Editing a minibinder against a type-4 uracil-DNA glycosylase

The binder covers a patch of the Methanocella type-4 uracil-DNA glycosylase formed mainly by a helix near the N-terminus and the loops beside it. Methionine, leucine and proline make the middle of this patch hydrophobic, while acidic side chains line its rim. The 85-residue binder meets it chiefly with its second and third helices. Every structure and effect on binding here is a computational prediction, not a measurement.

Target sequence: MDPDLERMVELLNEIDDILCCPRCDLALSRTKVVVGSGPLDARIVLIGEAPGRNEDEKGEPFVGAAGRNLDALLEKSGIQRRDVYITNVVKCRPPGNRPPRACEIEACHPYLQRQLEAISPKIIVLMGRTAAEAMLERKVNLGKEHGTVIEKGGIKYMITYHPAAMIYNQWLGDTIAGDFKKVSALLLEG

Starting binder: DIDIEEKMREIRSMSDKELRYLAYRVYQAILFMGNRVESSDDKRRAEELRKRVKRAIERNNFDGMLDIMEEYLEFLRDYRRRENQ

Predicted complex (target, then binder):
């Protein structure tokens, strides 16, 4: 079978599995599953924490206030949103927008791993502490580690703040924009 | 308003690989459209079309992909016309 066809079929099967997932208690409270969005051949994957209210209602990632902040960050760095794949460490909204619990992240993690295997990106952007800790499997200090690039398995991982952080800490806007410009530069290096 | 004939001419000129990647993007577009449409008929139409595009991809059925893309464009045009009324 053509390797590209195999990856595509695998991702489509993952999407079907995620859409009907009952693996954790978030299935009891979500309105819609938020699988992710973007091209199969995306060179950049952006990973956030969890769907918020707008995402839960629409079934689409980053379509609320944090999503508008993300759009502005991508525009400033010359990255087209249509060219990136966007998802979260959990695919279902936690009640009251609380952070996802460790058991919920663990239950959902196999989906994220299989999505990343199917897409095989060059760069993964870890947006916020929850995404960074889930993917790197260690504690992360964003103040010290944002903008850091970690190479693992031929993939470059960039740690940055979650775009939602700009809602309450507007001074982070320039900091996060700088991190996204570094992502753009990494893409040019190949 | 969508010019379906023009769009289908562009799509028919694509390589097999390009067509598969477009079919994947159409699958996602239908998923999101199905979340937005309100009528039960439109929801069923979107769900049926999503399943069909997945099967066409699984079977590497390019003629099927082309048929589905034309149906998707018709669905999108019908939806937009109703919103403008």
């Amino acid at each position: 079978m053509d390797p590209d066809l195999e990856r595509m079929v695998e991702l489509l099967n993952e999407i079907d599995d995620i859409l009907c997932c009952p693996r954790c208690d978030l299935a009891l409270s979500r309105t819609k599953v938020v699988v992710g969005s973007g091209p199969l051949d995306a060179r950049i994957v952006l990973i956030g924490e969890a769907p918020g209210r707008n995402e839960d209602e629409k079934g689409e990632p980053f379509v609320g206030a944090a999503g508008r902040n993300l759009d502005a960050l991508l525009e400033k760095s010359g990255i087209q949103r249509r060219d990136v794949y966007i998802t979260n460490v959990v695919k279902c909204r936690p009640p009251g927008n609380r952070p996802p619990r460790a058991c919920e992240i663990e239950a959902c993690h196999p989906y994220l791993q299989r999505q990343l295997e199917a897409i095989s990106p060059k760069i993964i952007v870890l947006m916020g502490r929850t995404a960074a800790e889930a993917m790197l499997e260690r504690k992360v200090n964003l103040g010290k580690e944002h903008g850091t690039v970690i190479e693992k398995g031929g993939i470059k991982y960039m740690i940055t703040y979650h775009p939602a952080a700009m809602i309450y800490n507007q001074w982070l806007g320039d900091t996060i924009a700088g991190d996204f410009k570094k992502v753009s530069a990494l893409l040019l290096e190949g | 308003d969508i010019d379906i004939e023009e769009k289908m001419r562009e799509i028919r000129s694509m390589s097999d690989k390009e067509l598969r990647y477009l079919a994947y993007r159409v699958y996602q577009a239908i998923l999101f459209m199905g979340n937005r449409v309100e009528s039960s008929d439109d929801k069923r139409r979107a769900e049926e079309l999503r399943k069909r595009v997945k099967r066409a991809i699984e079977r590497n059925n390019f003629d099927g992909m082309l048929d589905i893309m034309e149906e998707y464009l018709e669905f999108l045009r019908d939806y937009r016309r109703r919103e403008n009324q």

Each trial edits the incumbent, the best design so far, and edits carry forward only when the variant replaces it.

Trial 1. The edit is Y to N at position 21, in helix 2, where tyrosine rests against target D4, M8 and D41. For predicted binding, this is neither a gain nor a loss, so the incumbent stays. Asparagine only grazes target M8, suggesting that the tyrosine contributes little overall.

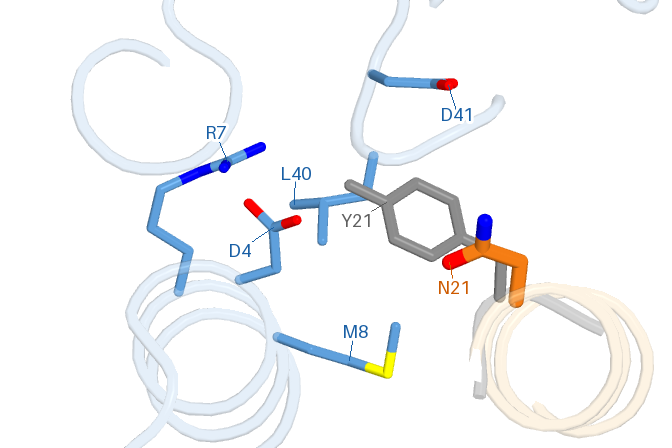
Y to N at position 21, with the old side chain gray, the new one orange, and target residues including D4, M8 and D41 blue. Dashes in these pictures mark polar contacts in a single prediction; a bond that most other predictions lack is treated as absent in the text.

Trial 2. The edits are Y to F at position 24, L to H at 31 and K to L at 54. Binder Y24 sits in the hydrophobic middle, L31 touches target L19, and K54 bonds with target N13 and D16. The computed outcome is a steep decline, and the edits are dropped. No reliable pose emerges. Losing the D16 salt bridge is one possible cause, but no edit is isolated.

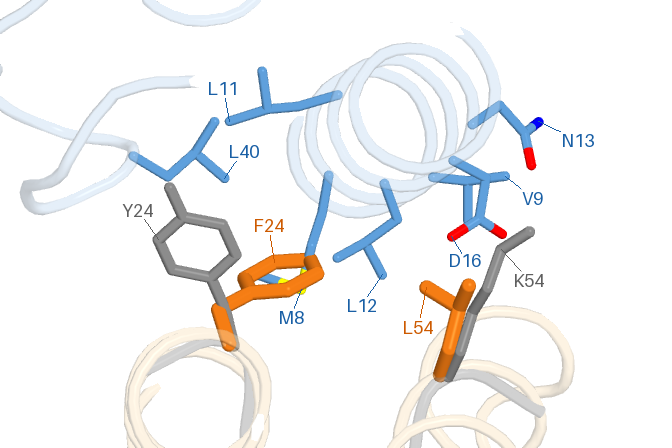
Y to F at 24 and K to L at 54, overlaid on the earlier pose near target M8, L12 and D16.

Trial 3. The edit is R to H at position 50, in helix 3, where arginine forms a salt bridge with target D16. Predicted binding deteriorates sharply, and the incumbent stays. The variant cannot be placed with confidence. Histidine, shorter and mostly neutral, probably cannot sustain the bridge.

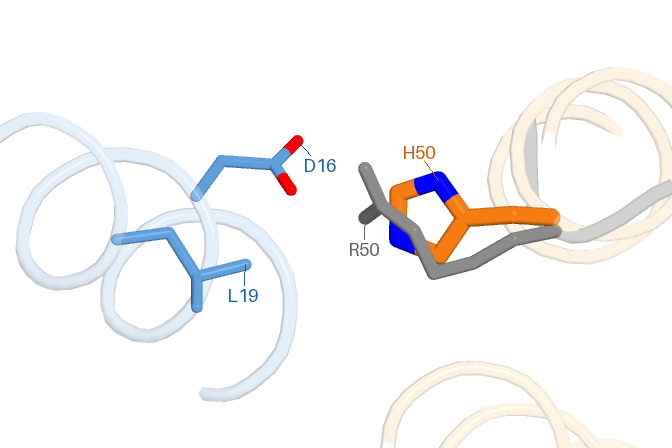
R to H at 50, overlaid on the earlier pose near target D16 and L19.

Trial 4. The edits are K to R at position 17, N to K at 35 and E to L at 58. Binder K17 pairs with target D4, N35 meets target K32 and K58, and E58 touches target V9. What follows is severe impairment of modelled binding, and all are discarded. The pose is uncertain; a lysine beside target lysines may be repelled, though any of the edits could be responsible.

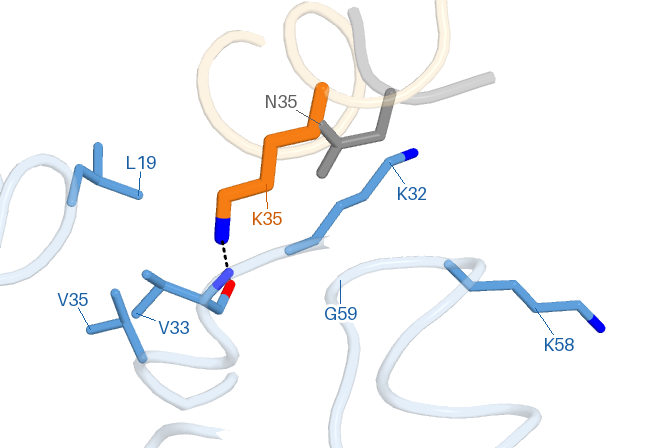
N to K at 35, near target K32, K58 and G59.

Trial 5. The edits are K to Y at position 17, E to R at 58 and N to D at 60, replacing contacts with target D4, V9 and L5 respectively. The variant is expected to lose much affinity and is set aside. It has no dependable pose, so the contacts cannot show which edit matters.

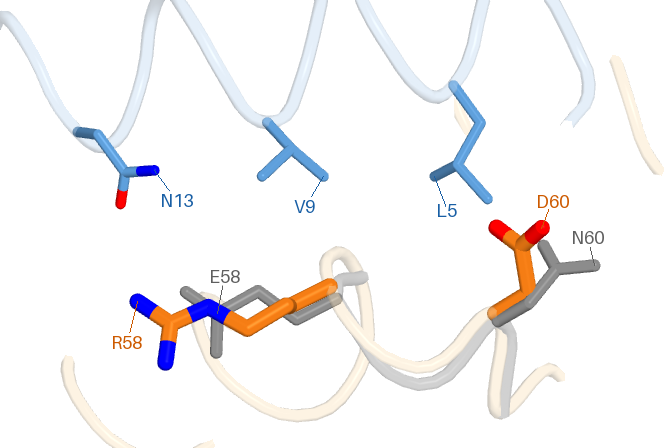
E to R at 58 and N to D at 60, overlaid on the earlier pose near target L5, V9 and N13.

Trial 6. The edit is R to D at position 50, a salt-bridge partner of target D16. Predicted binding is far weaker, and arginine stays. No convincing complex results. Aspartate would face another acid, and together with trial 3 this suggests a need for positive charge here.

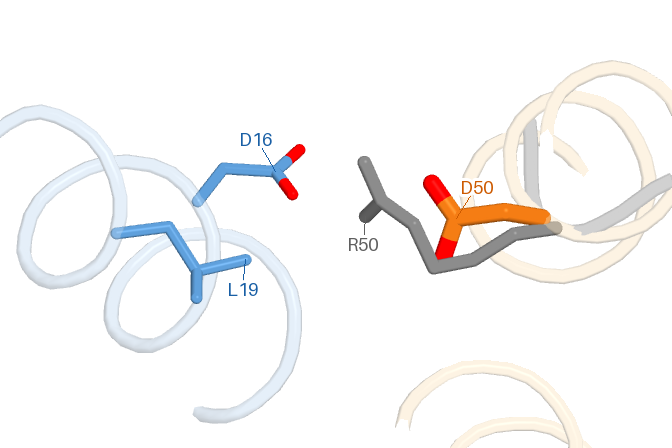
R to D at 50, overlaid on the earlier pose near target D16 and L19.

Trial 7. The edit is K to D at position 7, in helix 1, where lysine has no consistent target contact. In predicted binding this is an improvement, and the variant becomes the incumbent. Aspartate makes no lasting contact either, so the interface does not explain the gain.

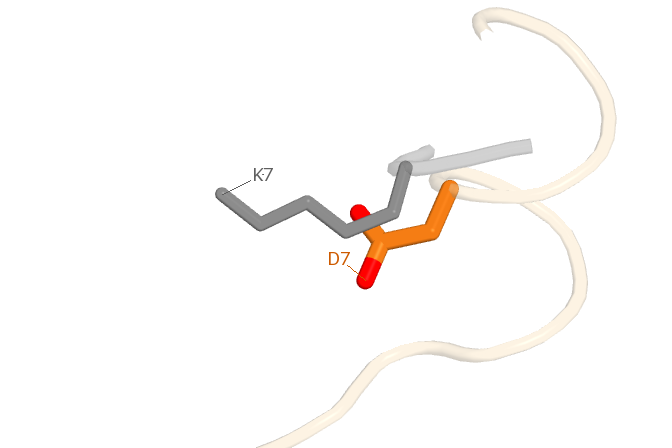
K to D at 7, with no target residue near enough to draw.

Trial 8. The edits are R to L at position 20, F to I at 32 and V to M at 53. Binder R20 pairs with target D2 and touches M8, F32 lies on target S37 and E60, and V53 has no regular partner. The computed outcome is essentially no change, and none is kept. The leucine meets target L5 and M8, the isoleucine retains only E60, and the methionine stays unengaged. Opposing effects could be cancelling.

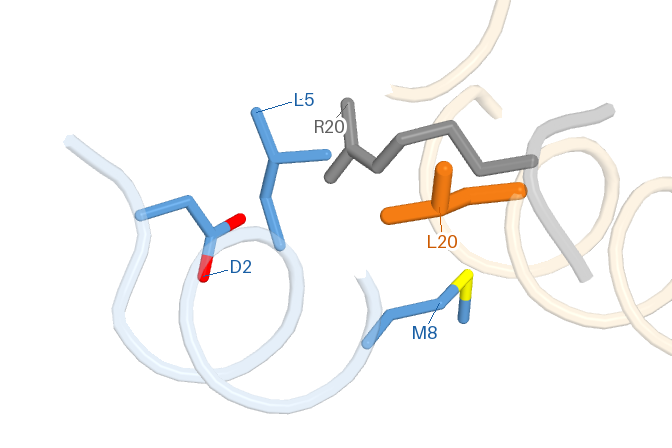
R to L at 20, near target D2, L5 and M8.

Trial 9. The edit is F to S at position 32, in helix 2, whose ring covers target loop residues S37 and E60. Modelled binding deteriorates, so phenylalanine stays. Serine hydrogen-bonds to target E60, but binder R36 loses its salt bridge to that residue. A small polar group apparently cannot replace the ring's packing.

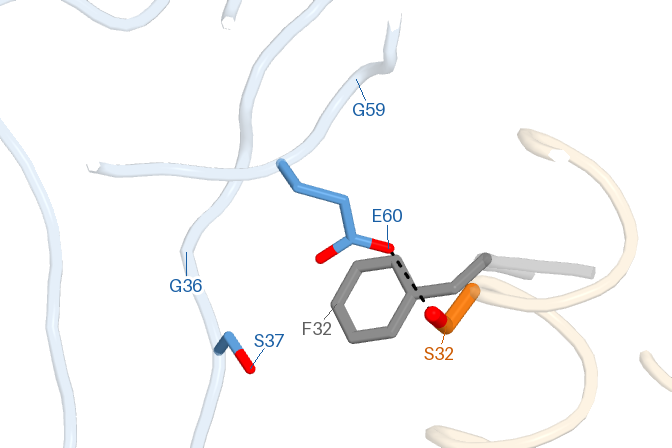
F to S at 32, near target S37 and E60.

Trial 10. The edit is R to L at position 20 alone, where arginine reaches target D2 and M8. No net effect on binding is predicted, and the incumbent stands. Leucine lies against target L5 and M8, so hydrophobic contact may offset the lost salt bridge.

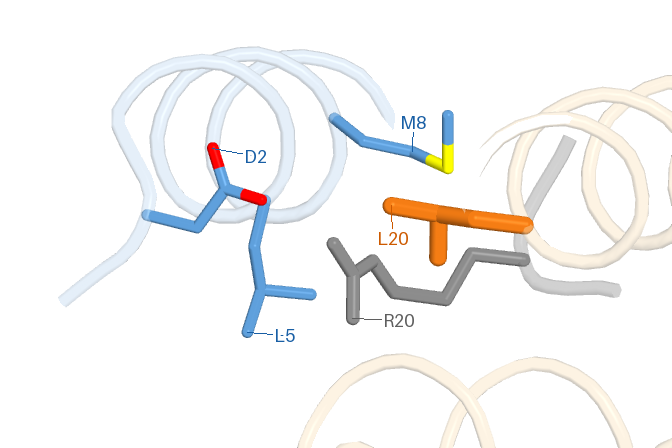
R to L at 20, beside target D2, L5 and M8.

Trial 11. The edit is F to Y at position 32, again over target S37 and E60. The variant is expected to lose affinity and is not kept. Tyrosine retains those contacts, reaches target G59 and hydrogen-bonds to the G36 backbone. These additions do not explain the loss, though stripping water from the hydroxyl may cost more than its bond returns.

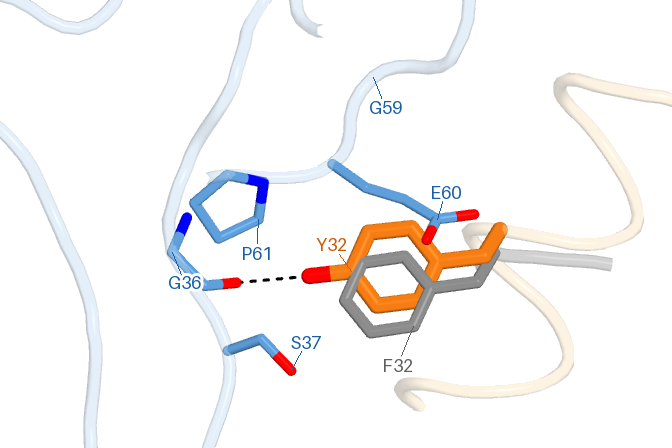
F to Y at 32, near target G36, S37, G59 and E60.

Trial 12. The edit is Y to D at position 21, where tyrosine now touches target M8, L40 and D41. Predicted binding is about the same, leaving the incumbent in place. Aspartate merely brushes target M8, which again suggests that this tyrosine is dispensable.

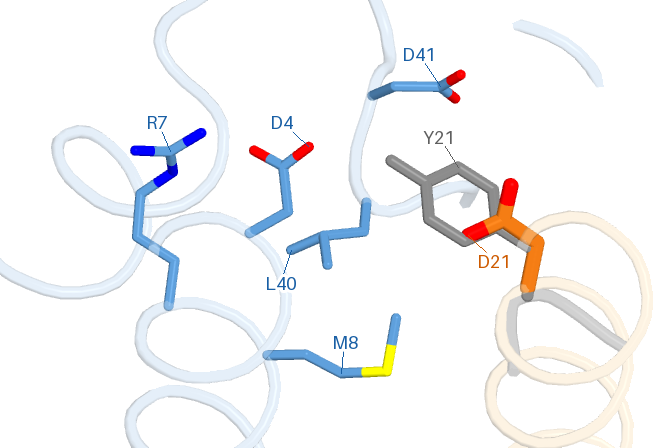
Y to D at 21, near target M8, L40 and D41.

Trial 13. The edits are N to D at position 35, R to E at 50 and I to T at 57. Binder N35 meets target K32 and K58, R50 pairs with target D16, and I57 rests on target M8 and L12. For predicted binding this is a large step backward, and all are dropped. No trustworthy pose remains. Charge reversal at position 50 is a likely contributor, given trials 3 and 6, but is not isolated here.

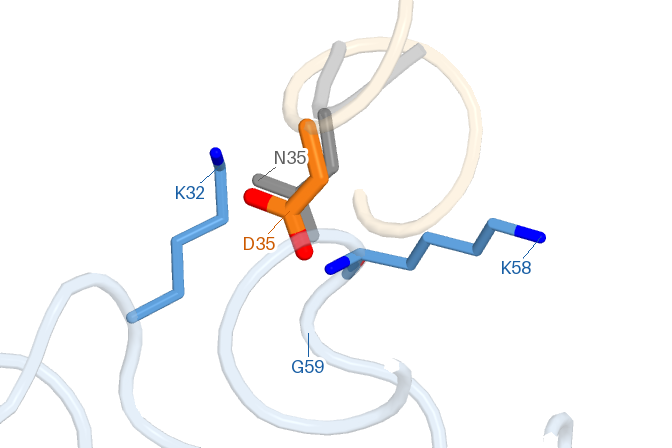
N to D at 35, overlaid on the earlier pose near target K32 and K58.

Trial 14. The edits are R to H at position 20, R to W at 25 and K to N at 54. Binder R20 contacts target D2 and M8, R25 touches target P39, and K54 spans target L12, N13 and D16. The computed outcome is a large decline, and the incumbent stays. Placement is uncertain. As in trial 2, a partner of target D16 disappears, though the other edits may also matter.

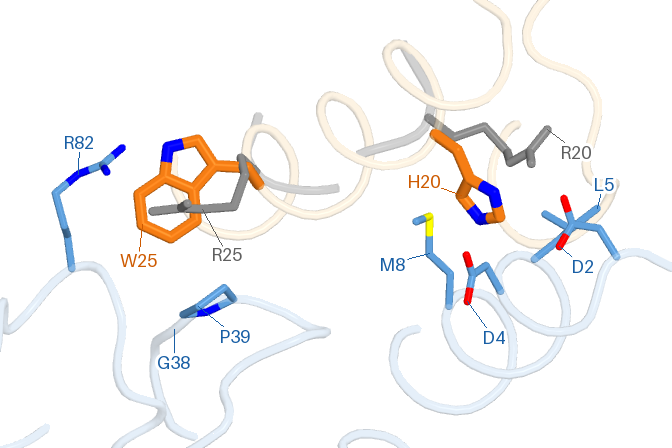
R to W at 25 and R to H at 20, overlaid on the earlier pose near target D2, M8 and P39.

Trial 15. The edit is Y to F at position 24, in helix 2. The tyrosine nestles among target M8, L11, L12, P39 and L40 and hydrogen-bonds to the G38 backbone. Predicted binding improves, giving a new incumbent that also carries D7. Phenylalanine keeps that packing without the bond, so this greasy site probably prefers a fully nonpolar ring. Suspicion for trial 2 thus shifts toward its other edits.

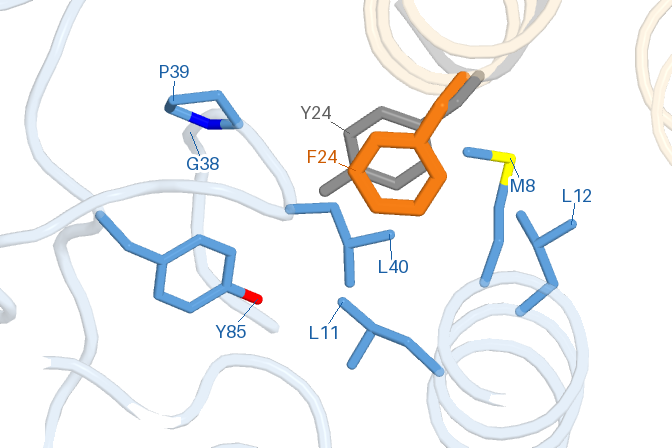
Y to F at 24, among target M8, L11, L12, P39 and L40.

Trial 16. The edit is R to M at position 25, in helix 2. Arginine touches target P39 and hydrogen-bonds to the backbone of target R82, despite their like charges. Modelled binding is impaired, and arginine stays. Methionine contacts target G38 and P39 but loses the backbone bond, which seems to outweigh any relief from repulsion.

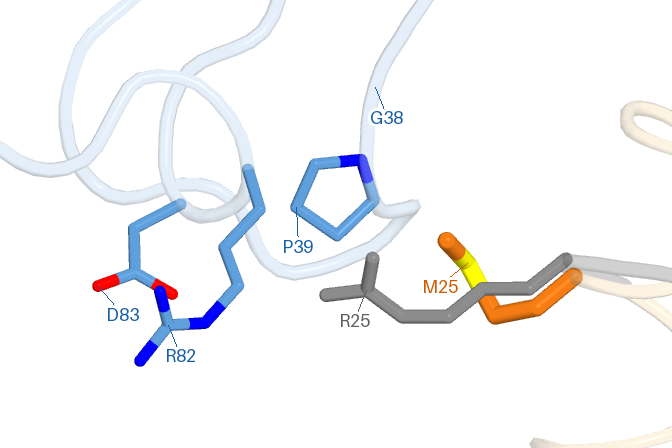
R to M at 25, near target G38, P39 and R82.

Trial 17. The edits are Y to F at position 21, R to M at 25 and F to L at 32. Binder Y21 contacts target D4, M8 and D41, R25 meets target P39 and R82, and F32 covers target S37 and E60. The variant is expected to lose considerable affinity and is discarded. The new residues retain only target D41, P39 and E60 respectively. Methionine is unfavorable alone, and thinner packing elsewhere may deepen the loss.

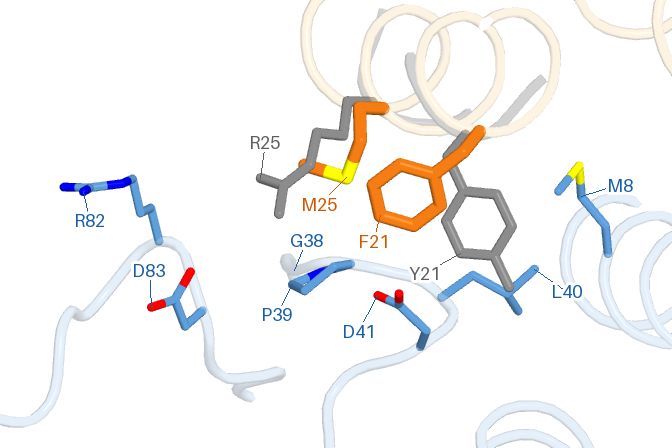
Y to F at 21 and R to M at 25, near target P39, D41 and R82.

Trial 18. The edits are R to L at position 20, Y to F at 21 and F to R at 62. Binder R20 contacts target D2, L5 and M8, Y21 meets target D4, M8 and D41, and F62, in helix 4, has no stable target contact. Predicted binding is stronger, and the variant becomes the incumbent. Binder L20 covers target L5 and M8, F21 lies against target D4, M8, L40 and D41, and F24 now reaches target I15. Binder R62 stays unengaged. A more continuous hydrophobic face may help, but no single edit can take the credit.

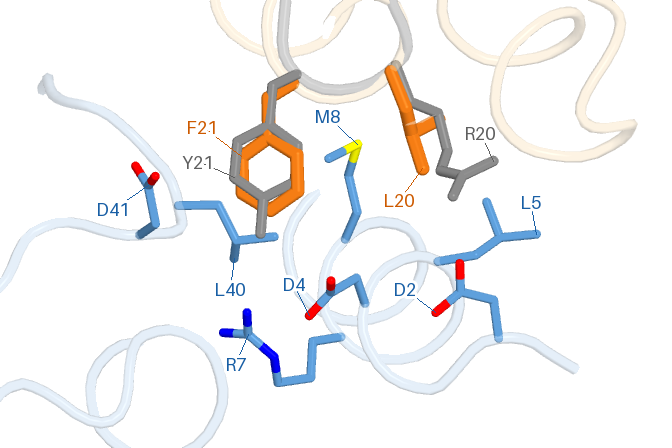
Y to F at 21 and R to L at 20, near target L5, M8, L40 and D41.

This incumbent is the overall best. It carries D7, L20, F21, F24 and R62, has a confidently modelled interface, and is predicted to bind far better than the start.

Final binder: DIDIEEDMREIRSMSDKELLFLAFRVYQAILFMGNRVESSDDKRRAEELRKRVKRAIERNNRDGMLDIMEEYLEFLRDYRRRENQ

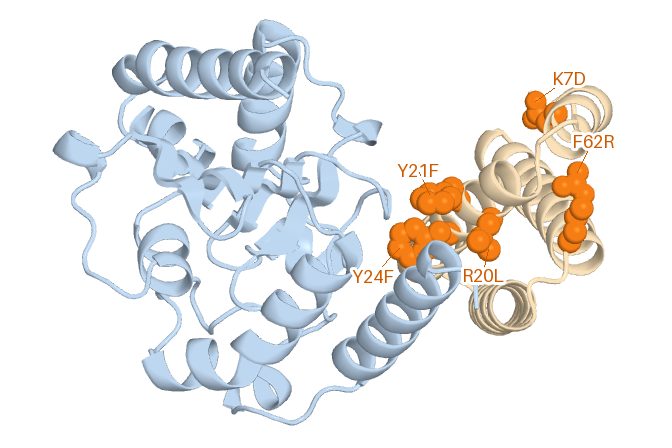
The whole final complex, with the target pale blue, the binder pale orange and side chains that differ from the start as orange spheres.

The predictions favor a nonpolar center with polar partners around it. Binder F24 occupies the target's hydrophobic patch around M8 and L12, supported by binder L20, F21, Y27 and I57. Position 20 accepts arginine or leucine, and position 21 tolerates small polar residues. At the rim, the favored binder residues are arginine at 50, facing target D16 alongside lysine at 54, arginine at 25 for the target R82 backbone, and phenylalanine at 32 over target S37 and E60. Binder Q28, N35 and R36 add polar contacts, though, like K54, none is tested alone.

The predictions argue against removing positive charge opposite target D16, placing methionine at binder position 25, shrinking the side chain at 32 to serine, or putting a hydroxyl on the rings at 24 and 32, even where it can form a hydrogen bond.